# An antibody Fv against an Algoriphagus thioredoxin family protein

The starting design was an antibody Fv that sat against a helix, a loop and neighbouring strands of a thioredoxin family protein from an unclassified Algoriphagus. Nothing was tested at the bench, so all structures and effects on binding are model predictions.

Target sequence: MSTLPKTKVKILHSSCCSIFPPIREQVERVAAGKNIQVEVEELSEMKDTMLYGALRFPSLVIHGKVYSYDEYAEDEKLVALLK

Starting design: VH: QVQLPESGPRLVKPSETLSLTCSVSGESITDDDYSWTWIRQHPGKGLEWIGNIDYSGSTDYSPSLKTRLTISIDTSKNQFYLRLNSATAADTAVYYCARVRNYIGQNSTGPVNMDVWGQGTTVTVSS VL: DIVMTQSPLSLPVTPGEPASISCRSSQSLLGNGGPNFLDWYLQKPGQSPQLLIYLAMFRASGVPDRFSGSGSGTYFTLKISRVEAEDVGVYYCMQSLELPFTFGQGTKVEIK

Predicted structure:
């Protein structure tokens, strides 16, 4: 496990809200189910999230691309982004 | 904390190659949130962007310098390099390396701001 | 190339008073998704430049809140609400919307 490359995942939250869906837990769970190592960072302040071209929140940054979470919220779709 | 010391010869003869090394410490040069940049400042003048490189070796060069310019990276040494061929007195400057933060969009990624700078090294091109 | 024009080029200041520097670009720096690709840097005497403001309005880490950036499109302002002696140096704006990156000429801020 520790010798495999880690997939970096950034979770981008809206700065207007304090309650976030448990996306980190979902990412870690689906990754573990496919033996994918992940490194997850969550960002919610505009000073951080404005460095990404997210159309909607929450969004995911994986392999240098930005995805809207609502389009990939199903476990099977999410794990496909991690590969 | 991240540091970016520049090194290389401080005196270069005209027509020779100006060569500099930036050694990155405190983080891996392979972090895809960042690109790596050379900037120079002529005596008594403002700042001039020279070029960028990312960890994959993809480069962007200033059009005014690109015919003489090579920027390269060695991820195993955590270093990146500047080579400027056919030096002239006009290349006399303080040379800075810098870490540049990437903007990551839906269809494109590109460098946007230099959030960590080296202390600079003065290079004089003189007979 | 995008031309960046700063005003003033020299700014004598009295400590405790406000200061303001403007930067104009030859074309809009407003990107898709809303950010303006405009930075402010300060070069203190004998030092490397340091990032003050990025994306026109966000303070870099460790930058005091007396510094603020504003503006959009082609006109941008850096403000210092109460100048301190440590704020002397040369201030540069830079655009990062497109290559080559280009800097303003610099504004030298010094104590009267």

Numbering runs sequentially along each chain rather than by an antibody scheme. Binder residues are marked VH or VL, and unmarked residues belong to the target.

VL P35, Y54, L55 and F58 covered the helical patch of M46, K47, M50 and L51. In CDR-H3, VH R101, Y103, I104 and Q106 ran from L51 over the following loop to V66. In CDR-H1, VH D31 and D33 formed salt bridges with K8 and K10, respectively, though VH D33 also lay near the like charge of E41. Each variant was compared with its parent, the best design up to that point.

## CDR-H3 and the flanking contacts

The first variant was VH I104F + VL L55S. The isoleucine had made backbone hydrogen bonds with L51 and G53 and rested on Y52, while the leucine had covered M50 and L51. Computed binding went down. The phenylalanine reached G64 but lacked the G53 bond, the serine made no lasting contact, and VH Q106 left the target's L55. Lost backbone pairing or lost hydrophobic cover could each explain the drop.

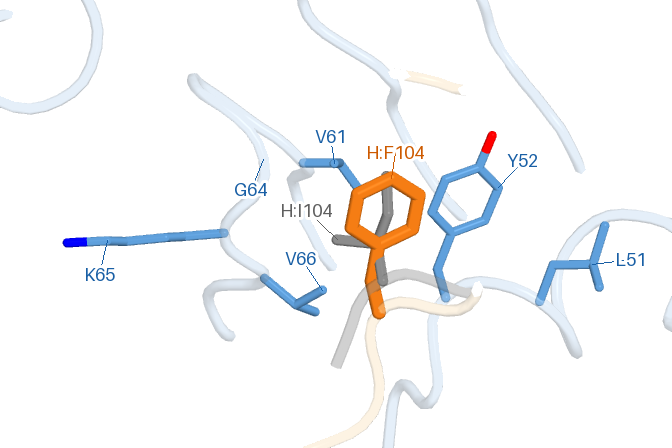
VH I104F near L51, Y52 and G64, with the old side chain gray, the new one orange and target residues blue. The close-ups each come from a single predicted structure, whose polar contacts are dashed; the text counts only contacts that most of the models share.

VH Y103H + VL P35G replaced a tyrosine lying against L51, Y52 and G53 and a proline resting on M50. The pair was predicted to be harmful. The histidine hydrogen-bonded to the L51 backbone and VH V112 moved against L51, but the glycine only grazed M50 and VH I104 lost its backbone bonds. The new contacts apparently could not replace that pairing.

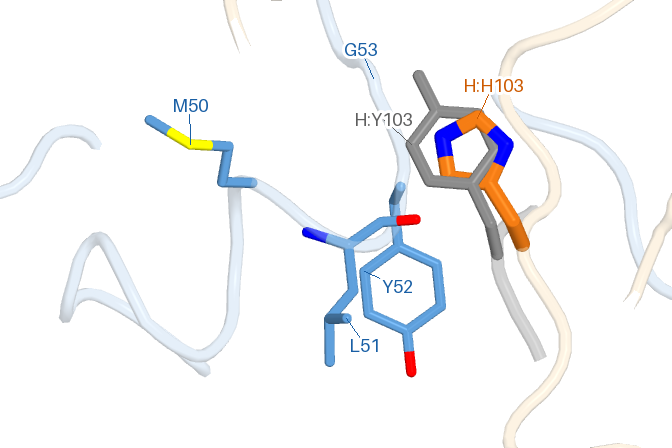
VH Y103H beside L51, Y52 and G53.

In VH D32Y + VH G105I, both original residues had been peripheral, the aspartate brushing K8 and the glycine brushing G53 and V66. Computed binding fell sharply. The tyrosine spread over K8, V61, H63 and G64, the isoleucine only skimmed G53, and VH Q106 lost the target's L55. Added bulk may have displaced CDR-H3, despite the extra tyrosine contacts.

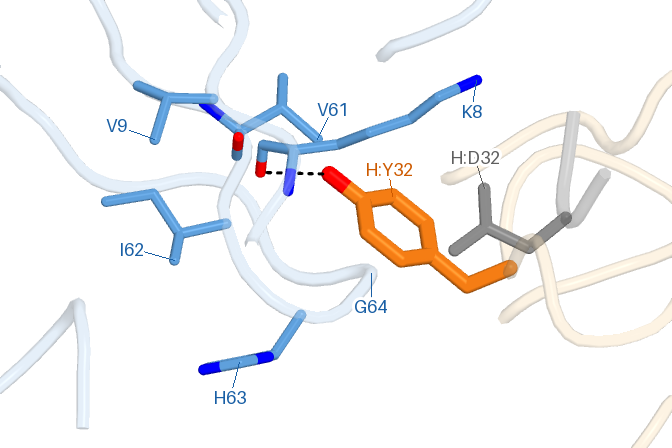
VH D32Y with K8, V61, H63 and G64.

## Around the target helix

VL P35E + VL Y54W changed the proline on M50 and a framework tyrosine that hydrogen-bonded to the K47 backbone and leaned on L51. This was predicted to be severely damaging, and the model could not place the Fv reliably. Tryptophan lacks the tyrosine hydroxyl, and glutamate brings charge to a nonpolar spot, so either could have been responsible.

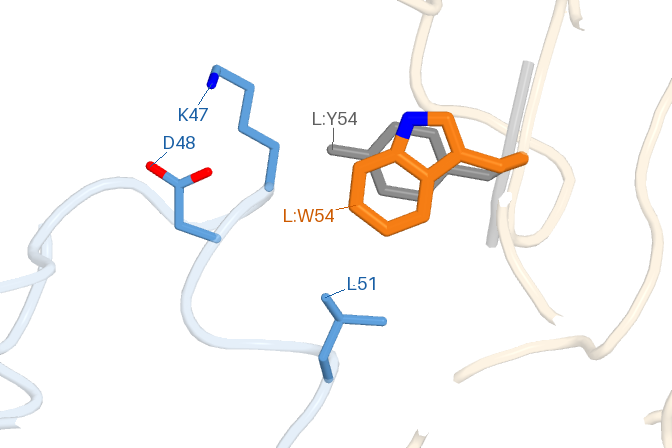
VL Y54W near K47, D48 and L51.

VH V112T altered a CDR-H3 valine at the fringe of L51. The variant was superior by the score and became the parent. Threonine touched L51 just as lightly, so the contacts did not explain the gain. A hydroxyl on a similarly sized side chain may have suited a partly exposed position.

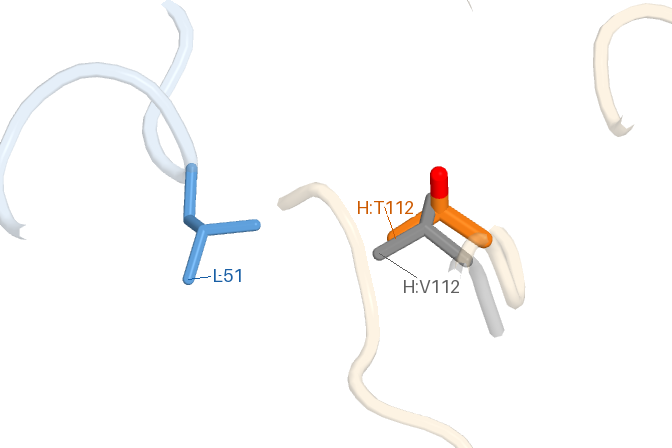
VH V112T next to L51.

Next came VH N113D + VL Y54R, at an asparagine that grazed L51 and the tyrosine bonded to K47. Computed binding dropped steeply, and no dependable complex emerged. Both mutations put charge near the hydrophobic L51, and the arginine may also have been repelled by K47.

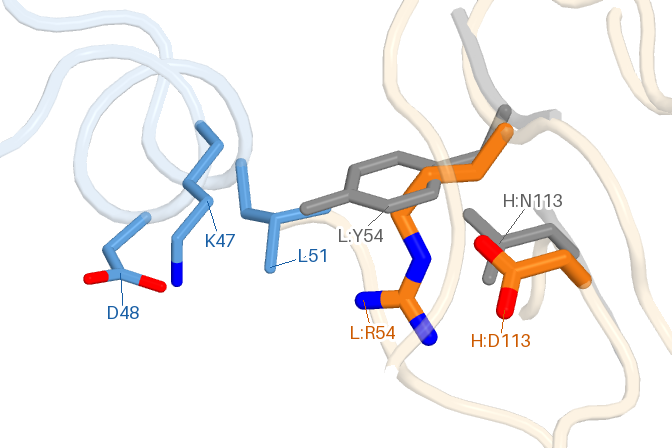
VL Y54R and VH N113D with K47, D48 and L51.

## CDR-H1 and the edges of the site

VH D31A removed a carboxylate that had paired with K8. On its own, it was predicted to be harmful. Alanine scarcely reached the lysine, and VH Y103 lost its contact with G53. The simplest inference is that the salt bridge contributed to binding.

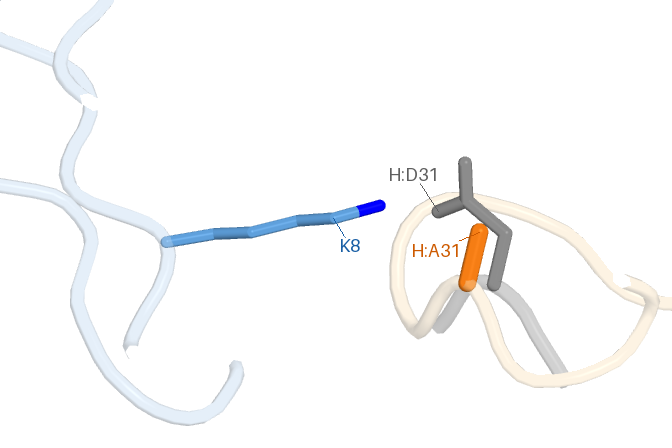
VH D31A beside K8.

VH N102I + VH S108G changed an asparagine in faint contact with L51 and a serine with no persistent target contact. Computed binding went up, and both mutations were carried forward. Neither new residue gained a contact, but VH I104 now reached V66 and VH Q106 hydrogen-bonded to the G53 backbone. Meanwhile VH Y103 came off G53, and VH D33 was near E41. The pair probably acted indirectly, by adjusting the shape of CDR-H3.

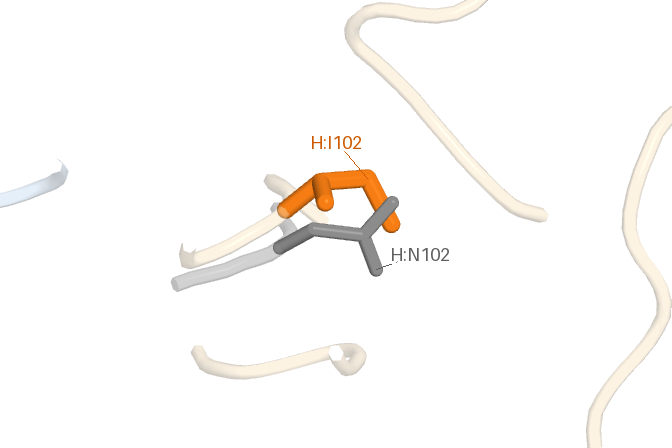
VH N102I, with no target residue close enough to be drawn.

VH D31A + VL F58L combined removal of the K8 partner with replacement of a ring that spanned M46, K47 and M50. The variant was far inferior by the score. Alanine made no stable contact and leucine kept only M46 and M50. VH D33 also lost a salt bridge it had by then formed with K8, and VL P35 slipped off M50. The drop was larger than for VH D31A alone in an earlier parent, suggesting that the aromatic ring mattered too.

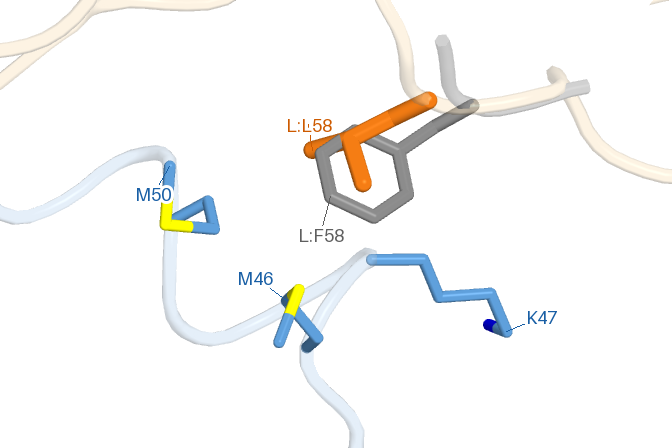
VL F58L against M46, K47 and M50.

## CDR-H3 over L51 and Y52, and its neighbours

VH T112F put a ring where threonine had only brushed L51. It was predicted to be strongly damaging. Phenylalanine did settle against L51, but VH I104 lost V66. A large residue here probably pushed the loop out of position, so closer contact with L51 was not a benefit in itself.

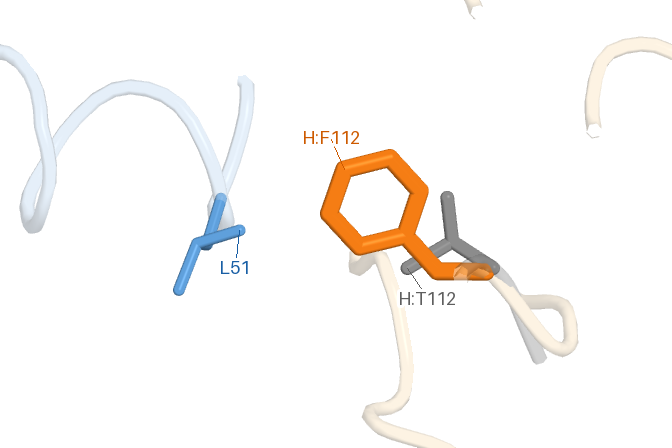
VH T112F beside L51.

VH Y103F took the hydroxyl off the tyrosine that lay on L51 and Y52. Computed binding declined. The phenylalanine held L51 but no longer Y52. Although the hydroxyl had shown no hydrogen bond to the target, it may have helped orient the ring or extend its reach.

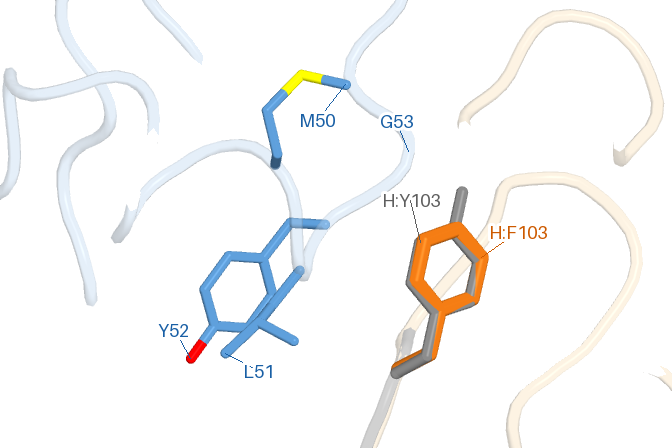
VH Y103F with M50, L51, Y52 and G53.

In VH I104L + VH T112R, the isoleucine had been backbone-bonded to L51 and G53 and nestled among Y52, G64 and V66, while the threonine had skimmed L51. The combination was predicted to be very harmful, and its placement was uncertain. Arginine may have crowded VH position 112 as phenylalanine seemed to, or leucine's different branching may have fitted poorly.

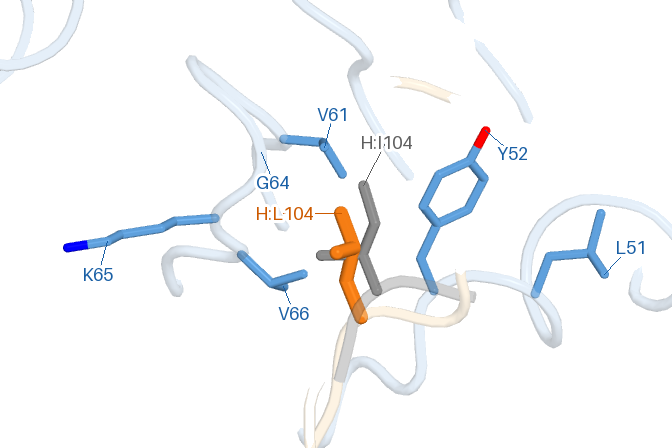
VH I104L among L51, Y52, G64 and V66.

VH D33E + VH Y103V lengthened the aspartate that bridged K8 and K10 near E41, and shortened the tyrosine on L51 and Y52. Computed binding fell a long way, leaving no trustworthy structure to inspect. Valine probably covered too little of the patch, and glutamate may have kept the charge but misplaced it.

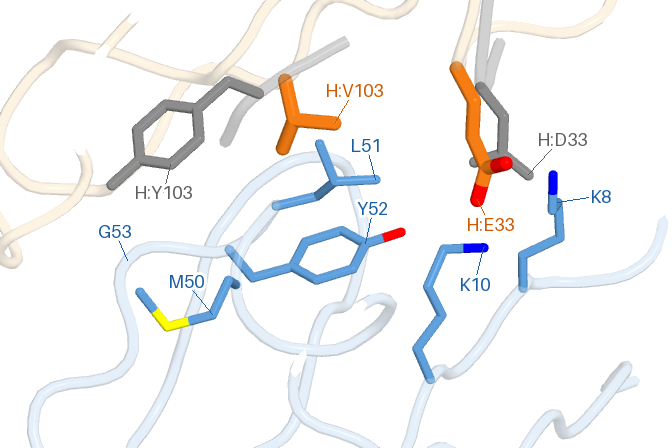
VH Y103V and VH D33E near K8, K10, L51 and Y52, with the variant laid onto the earlier design's pose.

VH G105S + VL P35V replaced the glycine bordering G53 and the proline on M50. By the score, this variant was markedly inferior. Valine still met M50 and serine had no regular partner, so the contacts explained little. Glycine permits unusual backbone angles and proline restricts them, so a change in loop shape is plausible.

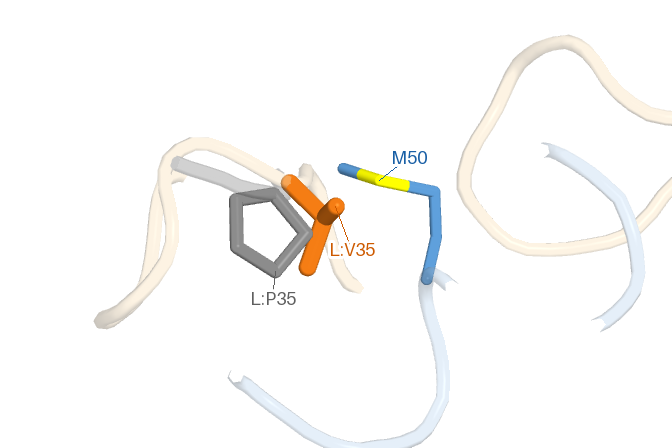
VL P35V next to M50.

VH Y103D + VL P35I revisited the tyrosine over L51 and Y52 and the proline over M50. These mutations were predicted to be highly damaging, and the model settled on no reliable arrangement. A small charged residue would be a poor cover for leucine and tyrosine, while isoleucine would give up proline's rigidity.

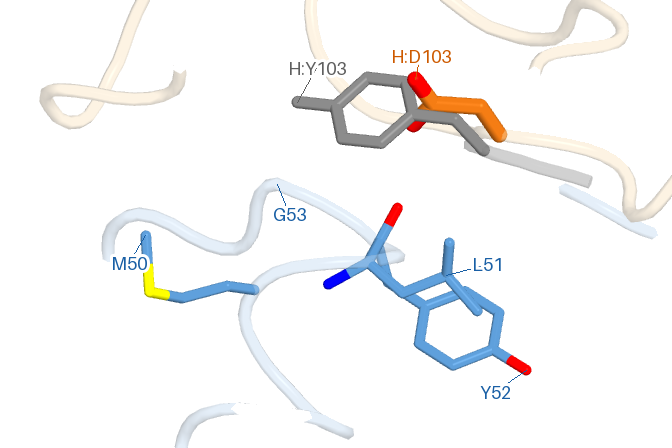
VH Y103D near L51, Y52 and G53.

## The strand side of the interface

VH D31F + VH I104R exchanged the aspartate paired with K8 and the isoleucine seated against Y52, G64 and V66. Computed binding plunged, and the binding mode was unresolved. Phenylalanine could not form the salt bridge, and arginine would have brought a long, charged side chain into a largely nonpolar seat.

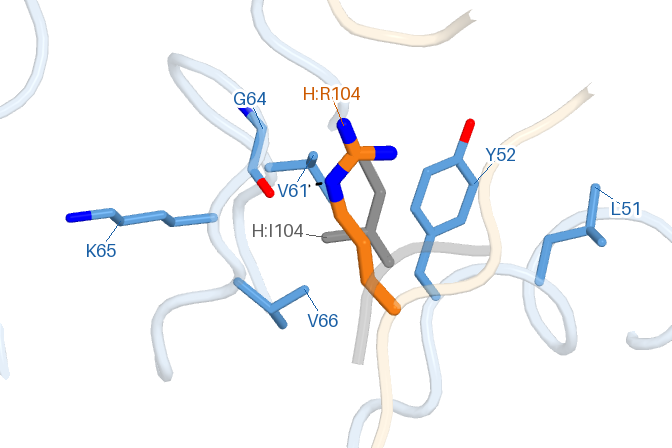
VH I104R with Y52, G64, K65 and V66.

VH D32S + VH T109N changed an aspartate that by now formed a salt bridge with K8 and a threonine that grazed G64. The pair was predicted to be advantageous and was kept. Serine only brushed K8, but asparagine hydrogen-bonded to the G64 backbone and VH I104 gained contact with K65. With VH D31 and D33 still engaging K8, the new bond may have outweighed a redundant charge, though neither mutation was tried alone.

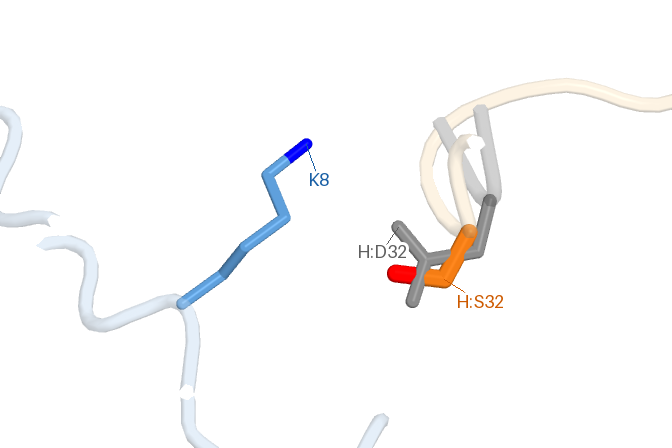
VH D32S beside K8.

## What the target wants from a binder

That variant was the best overall, carrying VH D32S + N102I + S108G + T109N + V112T. It was far superior to the start by the score, and its interface was modelled with confidence.

Final design: VH: QVQLPESGPRLVKPSETLSLTCSVSGESITDSDYSWTWIRQHPGKGLEWIGNIDYSGSTDYSPSLKTRLTISIDTSKNQFYLRLNSATAADTAVYYCARVRIYIGQNGNGPTNMDVWGQGTTVTVSS VL: DIVMTQSPLSLPVTPGEPASISCRSSQSLLGNGGPNFLDWYLQKPGQSPQLLIYLAMFRASGVPDRFSGSGSGTYFTLKISRVEAEDVGVYYCMQSLELPFTFGQGTKVEIK

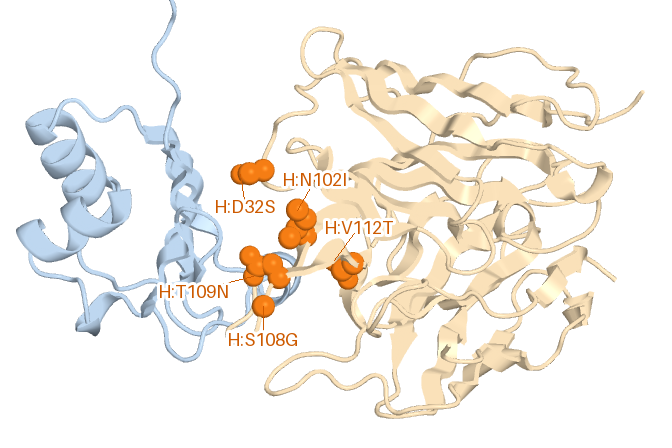
The final complex, with the target pale blue, the binder pale orange and side chains that differ from the start as orange spheres.

The predictions favored hydrophobic and aromatic cover for the helix: VL F58 across M46, K47 and M50, VL P35 and L55 on M50, and VL Y54 bonded to the K47 backbone. Over L51 and Y52, they preferred tyrosine at VH 103, even to phenylalanine. They also favored isoleucine at VH 104, pairing its backbone with L51 and G53 while contacting Y52 and G64 to V66. Several of these preferences rest only on paired mutations.

The target's exposed backbone at G53 and G64 suited the amide-bearing VH Q106 and N109, and its lysines K8 and K10 suited aspartates at VH 31 and 33. The predicted gains came from changes around these main contacts, which all stayed in place. The predictions argued against bulk at VH 32 or 112, new charge on the hydrophobic patch, loss of VH G105 or VL P35, and any added contact that came at the expense of CDR-H3's fit.